# Nanobody mutants at the surface of YciF

The target is protein YciF from Verrucomicrobiota.

Target sequence: MKLDTLQKLYTEELRDLYNAENQLLKALPKMAKAASSEELKNAFEKHLEQTKGHVERLEQVFEELGETRRVRHAVL

Starting nanobody, numbered sequentially along the chain: EVQLVESGGGLVQAGGSLRLSCAASGSISDANIIGWYRQAPGKQRVVVASILANDSLLYSNSVKGRFTISRDNAKNTVYLQMNSLKPEDTAVYYCWLMSPSTRDYWGQGTQVTVSS

In silico complex, binder last:
Amino acid sequence: MKLDTLQKLYTEELRDLYNAENQLLKALPKMAKAASSEELKNAFEKHLEQTKGHVERLEQVFEELGETRRVRHAVL
Amino acid sequence: EVQLVESGGGLVQAGGSLRLSCAASGSISDANIIGWYRQAPGKQRVVVASILANDSLLYSNSVKGRFTISRDNAKNTVYLQMNSLKPEDTAVYYCWLMSPSTRDYWGQGTQVTVSS
Repeated sequence: MKLDTLQKLYTEELRDLYNAENQLLKALPKMAKAASSEELKNAFEKHLEQTKGHVERLEQVFEELGETRRVRHAVL
Repeated sequence: EVQLVESGGGLVQAGGSLRLSCAASGSISDANIIGWYRQAPGKQRVVVASILANDSLLYSNSVKGRFTISRDNAKNTVYLQMNSLKPEDTAVYYCWLMSPSTRDYWGQGTQVTVSS
């Protein structure tokens, strides 16, 4: 398997994950509002906090990949 | 535009089981967030089961251990298996889906009535 192909698959997987995490940022507050118990509301809010952390980490990964692509593009 | 159509509702005796299905007009995938909501007469619509995009399963305490949400992406269908049904589960059940573009879609609802 070519290295360039592995990088493309990896980047596509990360992009899909990033989109899923951003969906959670929008969905979790709505679901927490629709929760019928405080316990369920807190579970959605806990997931929301975790999701914010995941998004921050993914944004840093994309920044690193973007810098890597800029360096590779300039050499090529 | 996604259309969601629920089926499988009906009248069942307490302790019985029903399986709700939600057919989507478009493709669904692991990137979608899905849920089942219900609305009992005179009450607010509340979430009872969900599959989040990170595959986390969340249930309301009132249905935990009795209801199971699942999906079959190949059939563009979402399910809610409802076991050990109680009269308190009587409601209109709605399928809900969020797309990766964060648009919400709702089904029309299917009535579930649990008699004692």

All structures and outcomes described here come from computation, and none has been measured experimentally.

## CDR3 position 104 and sites in CDR1 and CDR2

The first mutant carries D104H in CDR3. Its parent, the starting nanobody, cannot be placed reliably on the target, so D104 has no assignable contacts. The change is expected to hurt. The mutant's position is also uncertain, leaving no structural explanation.

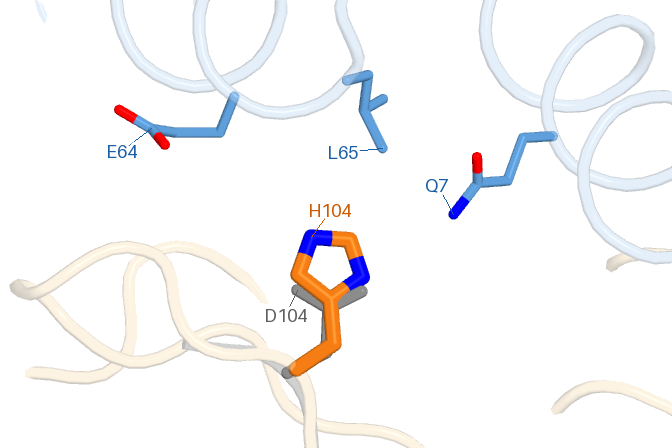
D104H near target Q7, E64 and L65, with the parent overlaid on the mutant's pose (old side chain gray, new one orange, target residues blue). The close-ups each come from a single predicted structure, whose polar contacts are dashed; only those that persist from model to model count as bonds in the text.

The next mutant combines A31H in CDR1, L58T in CDR2 and D104Y in CDR3, all at sites without known partners. The calculation disfavors the combination. No reliable pose emerges, and the effects of the three changes cannot be separated.

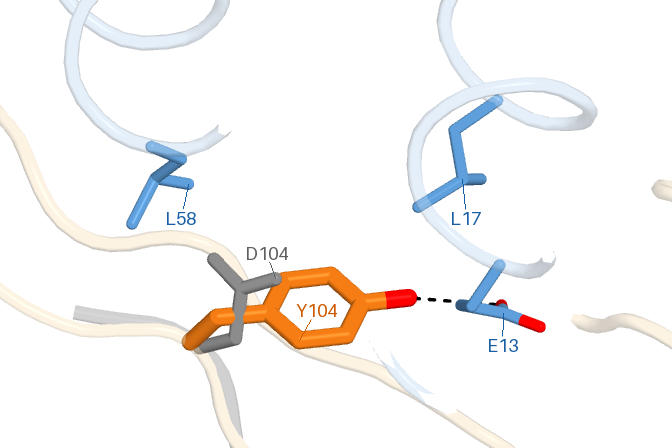
D104Y near target E13, L17 and L58, with the parent overlaid on the mutant's pose.

D104G removes the acidic side chain altogether and is predicted to weaken binding. The complex remains unresolved, but every replacement so far gives up a negative charge, which may be worth keeping.

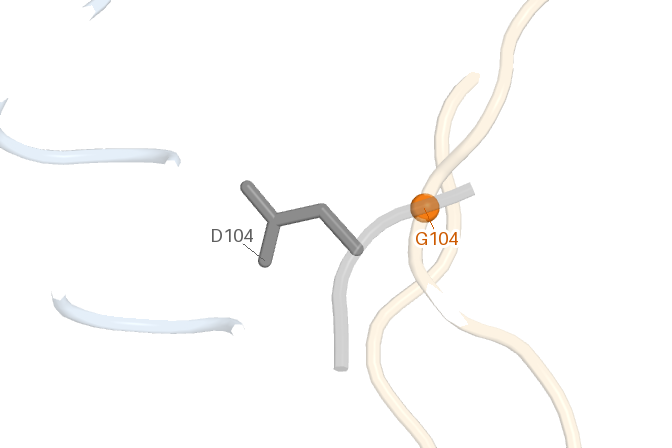
D104G, with the parent overlaid on the mutant's pose and no target residue close enough to draw.

In CDR2, L58F exchanges a leucine with no established contacts for an aromatic ring. This mutant is expected to be a weaker binder. Its placement is too doubtful to show why.

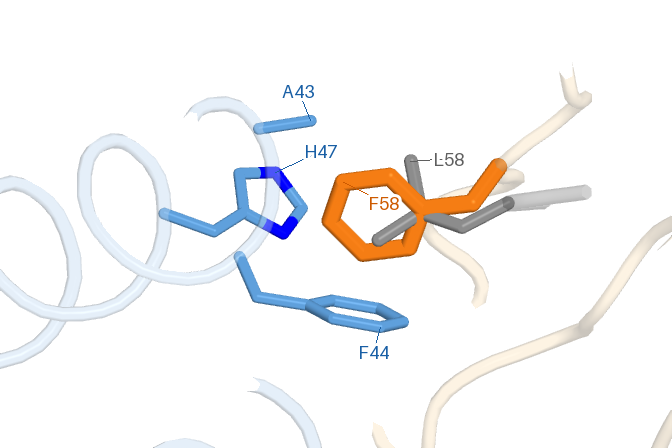
L58F with target A43, F44 and H47.

## CDR3 positions 99 and 102

S99I puts a branched hydrophobic residue in place of a small polar one whose partners are undefined. The change is expected to hurt, and no dependable contacts appear.

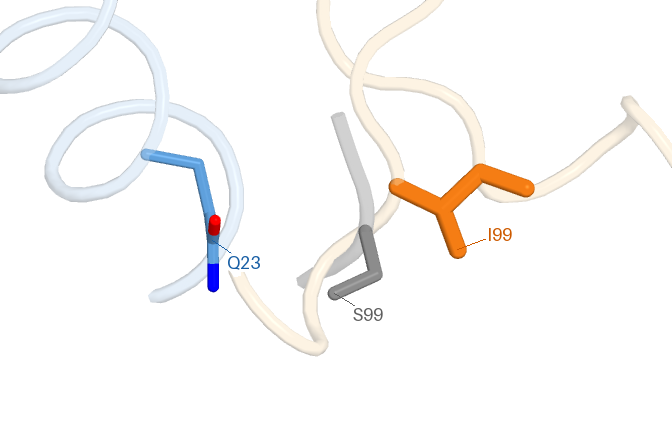
S99I with target Q23.

S99H places a polar ring at the same site. The calculation disfavors it, again without settling on a binding mode.

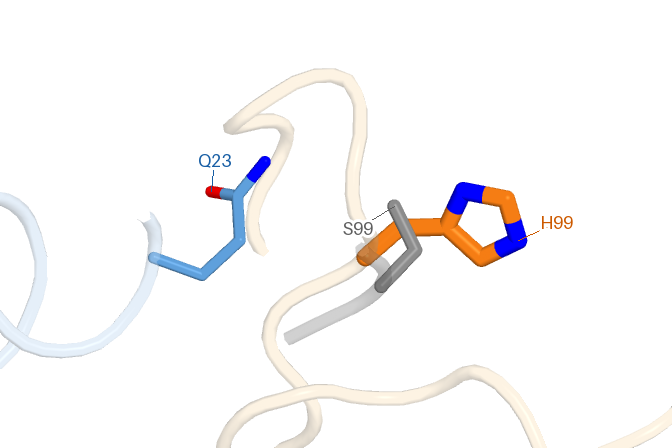
S99H with target Q23.

S99T keeps the hydroxyl and adds a methyl group. It is predicted to weaken binding, and the pose stays uncertain. All three replacements are larger than serine, so the loop may have little room here, although no contacts confirm this.

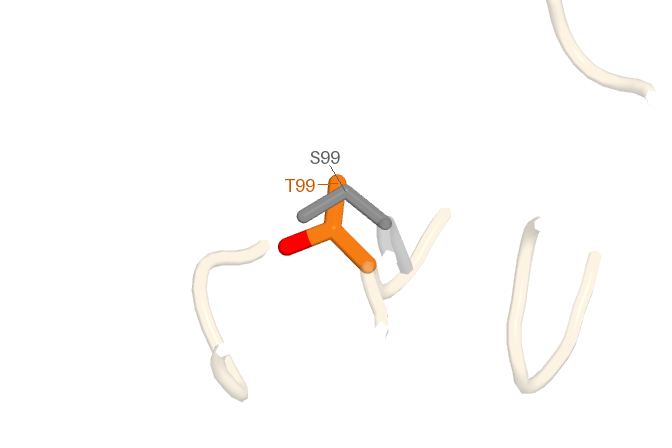
S99T, with the parent overlaid on the mutant's pose and no target residue close enough to draw.

Farther along CDR3, T102W replaces a threonine of unknown role with a large indole. The mutant is expected to bind more weakly. Its geometry is too unreliable to supply a reason, and the starting nanobody remains the parent.

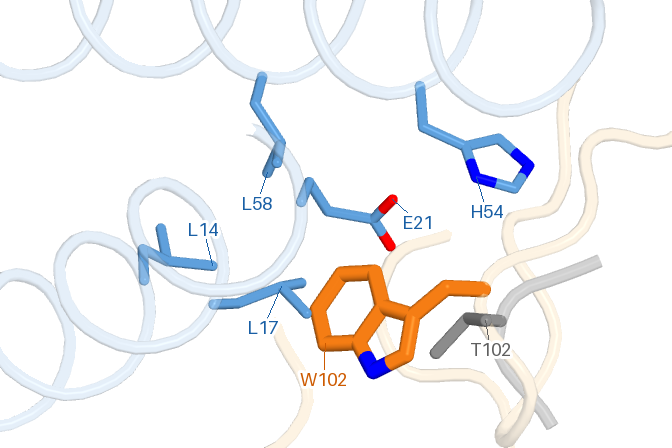
T102W near target L14, L17, E21, H54 and L58, with the parent overlaid on the mutant's pose.

## CDR1 position 31

A31L enlarges a nonpolar CDR1 side chain that has no assignable contacts in the parent. The change is predicted to strengthen binding, and this mutant becomes the parent. The nanobody now adopts a credible pose, in which the backbone of L31 forms a hydrogen bond to target Q23. Since the bond does not use the side chain, leucine may act indirectly, by settling CDR1 against the target helix.

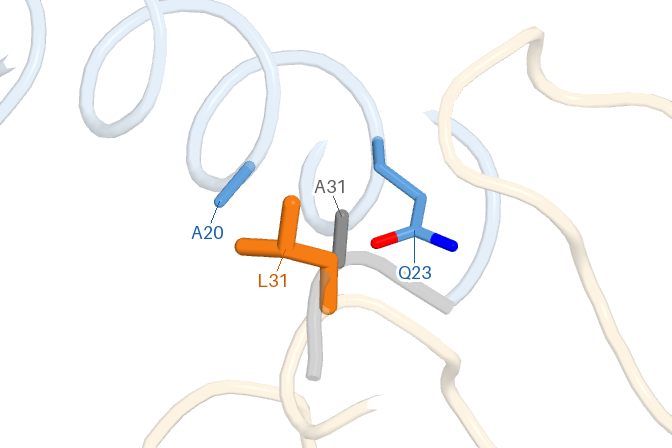
A31L with target A20 and Q23.

## CDR2 and the hydrophobic patch

S50R, N54D and Y59N are made together in CDR2. In the parent, S50 grazes target M31 and F44, N54 lies at the edge of target H47, and Y59 brushes target L40. The calculation strongly disfavors this mutant. The defined pose is lost. Placing charges beside a largely hydrophobic surface is a plausible cause, but no single change can be blamed.

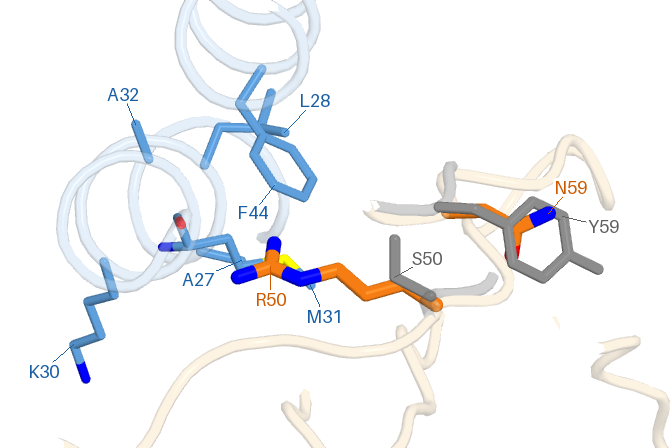
S50R and Y59N overlaid on the parent's pose, with target A27, L28, K30, M31, A32 and F44.

L52W enlarges a CDR2 residue that rests against target L24, L28 and H47. The change is expected to hurt and is not kept. The mutant can no longer be placed with confidence, which suggests that the indole is hard to accommodate as this parent sits on the target.

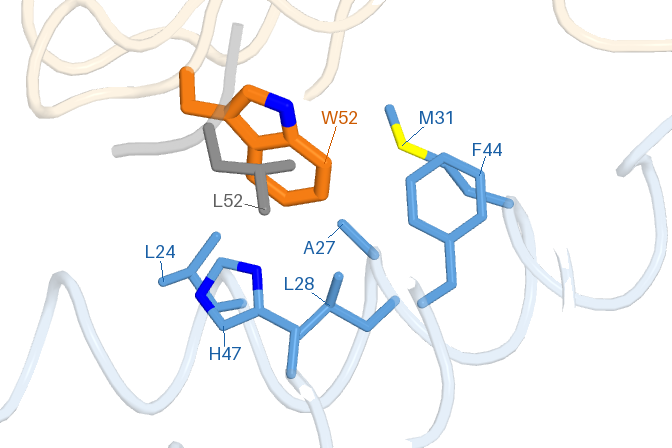
L52W with target L24, A27, L28, M31, F44 and H47.

S50G strips away the serine side chain and its light contact with target M31 and F44. It is predicted to weaken binding. The pose becomes uncertain, which such a marginal contact hardly explains; glycine may instead loosen the strand leading into CDR2.

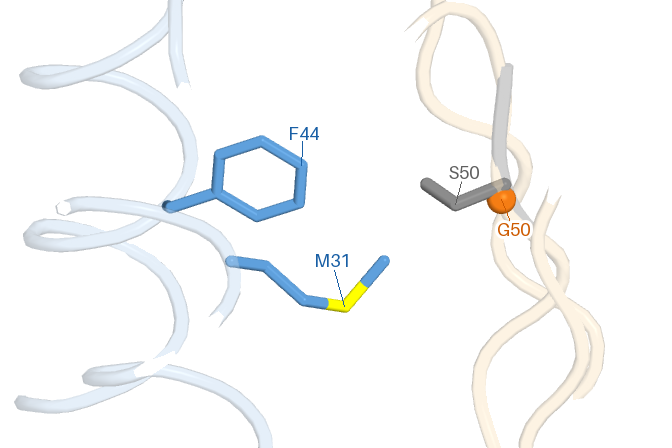
S50G with target M31 and F44.

## CDR3 along the Q23–K30 helix

M98L alters a CDR3 methionine that lies against target Q23 and A27 and bonds to Q23 through its backbone. The mutant is expected to be a much weaker binder. No reliable pose survives. Both residues are hydrophobic, so shape is the likely issue: unbranched, flexible methionine may follow the helix surface where branched leucine cannot.

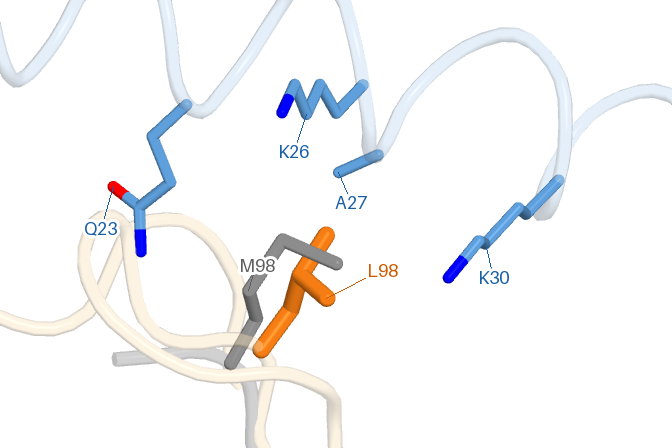
M98L overlaid on the parent's pose, with target Q23, K26, A27 and K30.

T102G removes a side chain that sits against target Q23 and K26. Predicted binding is about the same, and the parent is retained. G102 only skims K26, while the backbone of nanobody S101 gains a hydrogen bond to that lysine. The new bond may offset the lost packing.

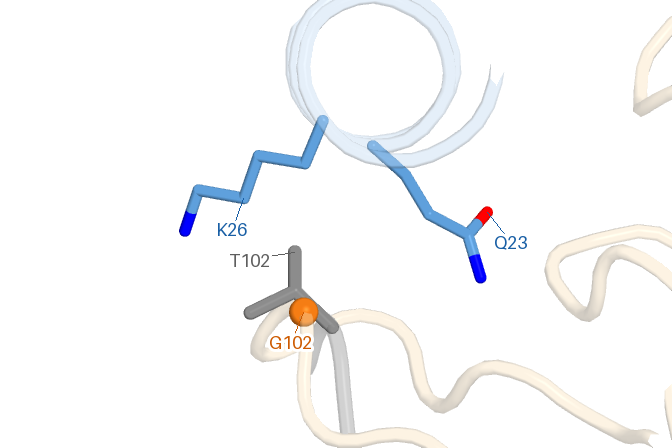
T102G with target Q23 and K26.

D104Q replaces an aspartate just within reach of target K30 with a neutral amide. The calculation disfavors the change. The mutant's placement is unclear, but losing the attraction to the lysine would fit this result and the earlier changes at position 104.

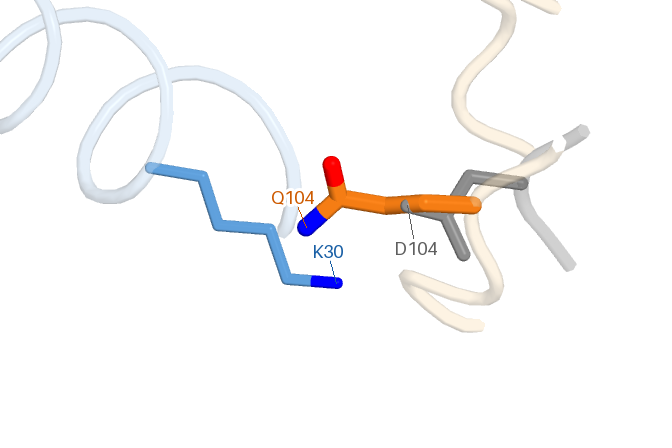
D104Q overlaid on the parent's pose, with target K30.

## CDR1 position 33

I33T alters a CDR1 isoleucine that packs against target Q23, L24 and M31. The change is predicted to strengthen binding greatly, and the mutant, carrying A31L and I33T, becomes the parent.

T33 hydrogen-bonds to target Q23 through both backbone and side chain, and lies against target A27 and M31. Threonine keeps isoleucine's branching but is smaller and offers a hydroxyl, which probably suits the glutamine amide better. The surrounding contacts shift too. Nanobody N54, W96 and M98 gain packing with target L24, A27 and K30, respectively. The backbones of nanobody M98 and S99 release Q23, and framework N61 loses its packing with target E39.

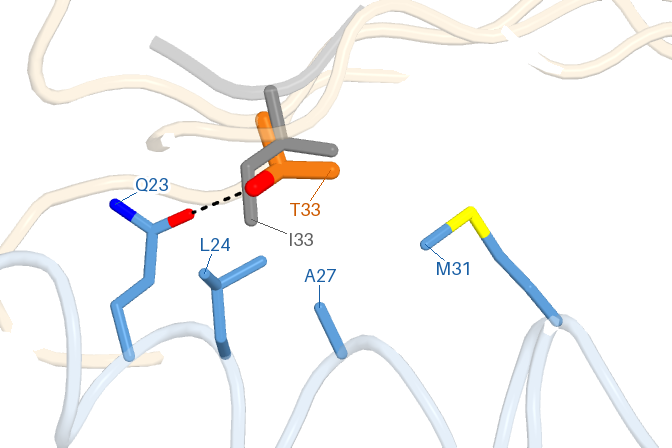
I33T with target Q23, L24, A27 and M31.

## CDR2 with the tip of CDR3

L52W, P100V and T102G are introduced together. In the parent, L52 contacts target L24, L28, M31 and H47, P100 brushes target Q23, and T102 rests on target K26. The combination is expected to help, and all three changes are kept.

W52 preserves the leucine's contacts and extends to target F44, while V100 lightly touches target N19 and Q23. G102 skims target K26, and the backbone bond from nanobody S101 to K26 appears again, as with T102G alone. Nanobody S99 regains its backbone bond to Q23, and nanobody L58 shifts from target H47 to L40. Packing is lost between nanobody T33 and target M31, and between nanobody A53 and target L24.

L52W alone was disfavored in the parent with I33, so its effect may depend on context. The smaller T33 could leave room for the indole, or a more flexible CDR3 could let the nanobody adjust. No mutant separates these possibilities or assigns the gain to one change.

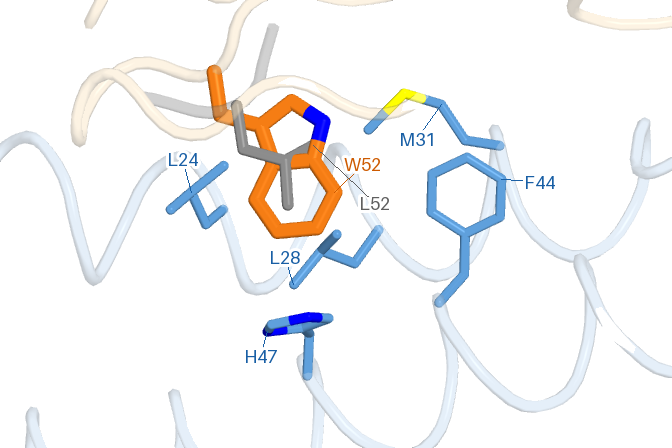
L52W with target L24, L28, M31, F44 and H47.

## The interface as a whole

The best design carries A31L, I33T, L52W, P100V and T102G. It has a confidently modelled interface and is expected to be a far stronger binder than the starting nanobody.

Final sequence: EVQLVESGGGLVQAGGSLRLSCAASGSISDLNTIGWYRQAPGKQRVVVASIWANDSLLYSNSVKGRFTISRDNAKNTVYLQMNSLKPEDTAVYYCWLMSVSGRDYWGQGTQVTVSS

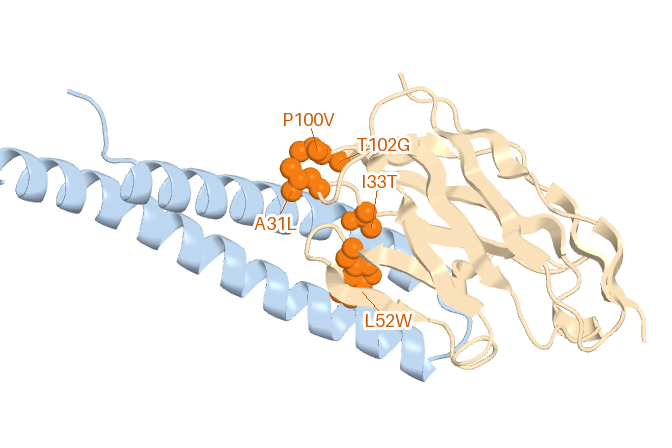
The final complex, with the target pale blue, the nanobody pale orange and side chains that differ from the start as orange spheres.

Along the target helix from Q23 to K30, the predictions favor hydrogen bonds and closely fitting side chains. Target Q23 is the polar hub, engaged by the backbones of nanobody L31, T33 and S99 and by the T33 hydroxyl. Leucine is preferred over alanine at position 31, where it ends up against target D16, and the small polar threonine is much preferred over isoleucine at 33. Position 98 suits a flexible methionine lying along the helix, and 104 an aspartate, which forms a salt bridge with target K30 in the final model. Glycine is tolerated at 102, where it accompanies a backbone bond to target K26.

The neighboring patch of target L24, L28, M31, L40 and F44 is covered largely by nonpolar side chains, chiefly nanobody W52, L58 and W96. Tryptophan at 52 is supported only alongside T33, V100 and G102. The framework completes the interface: nanobody Y37, V46 and V47 meet the target loop at A34 and S36, V47 bonds backbone to backbone with A34, and N61 hydrogen-bonds to target E39.

The calculations argue against leucine at 98, loss of the charge at 104, glycine at 50 and the combined CDR2 changes that add charges beside the patch. Larger residues at 58, 99 and 102 are also disfavored, though they were tested only in a parent whose pose was uncertain.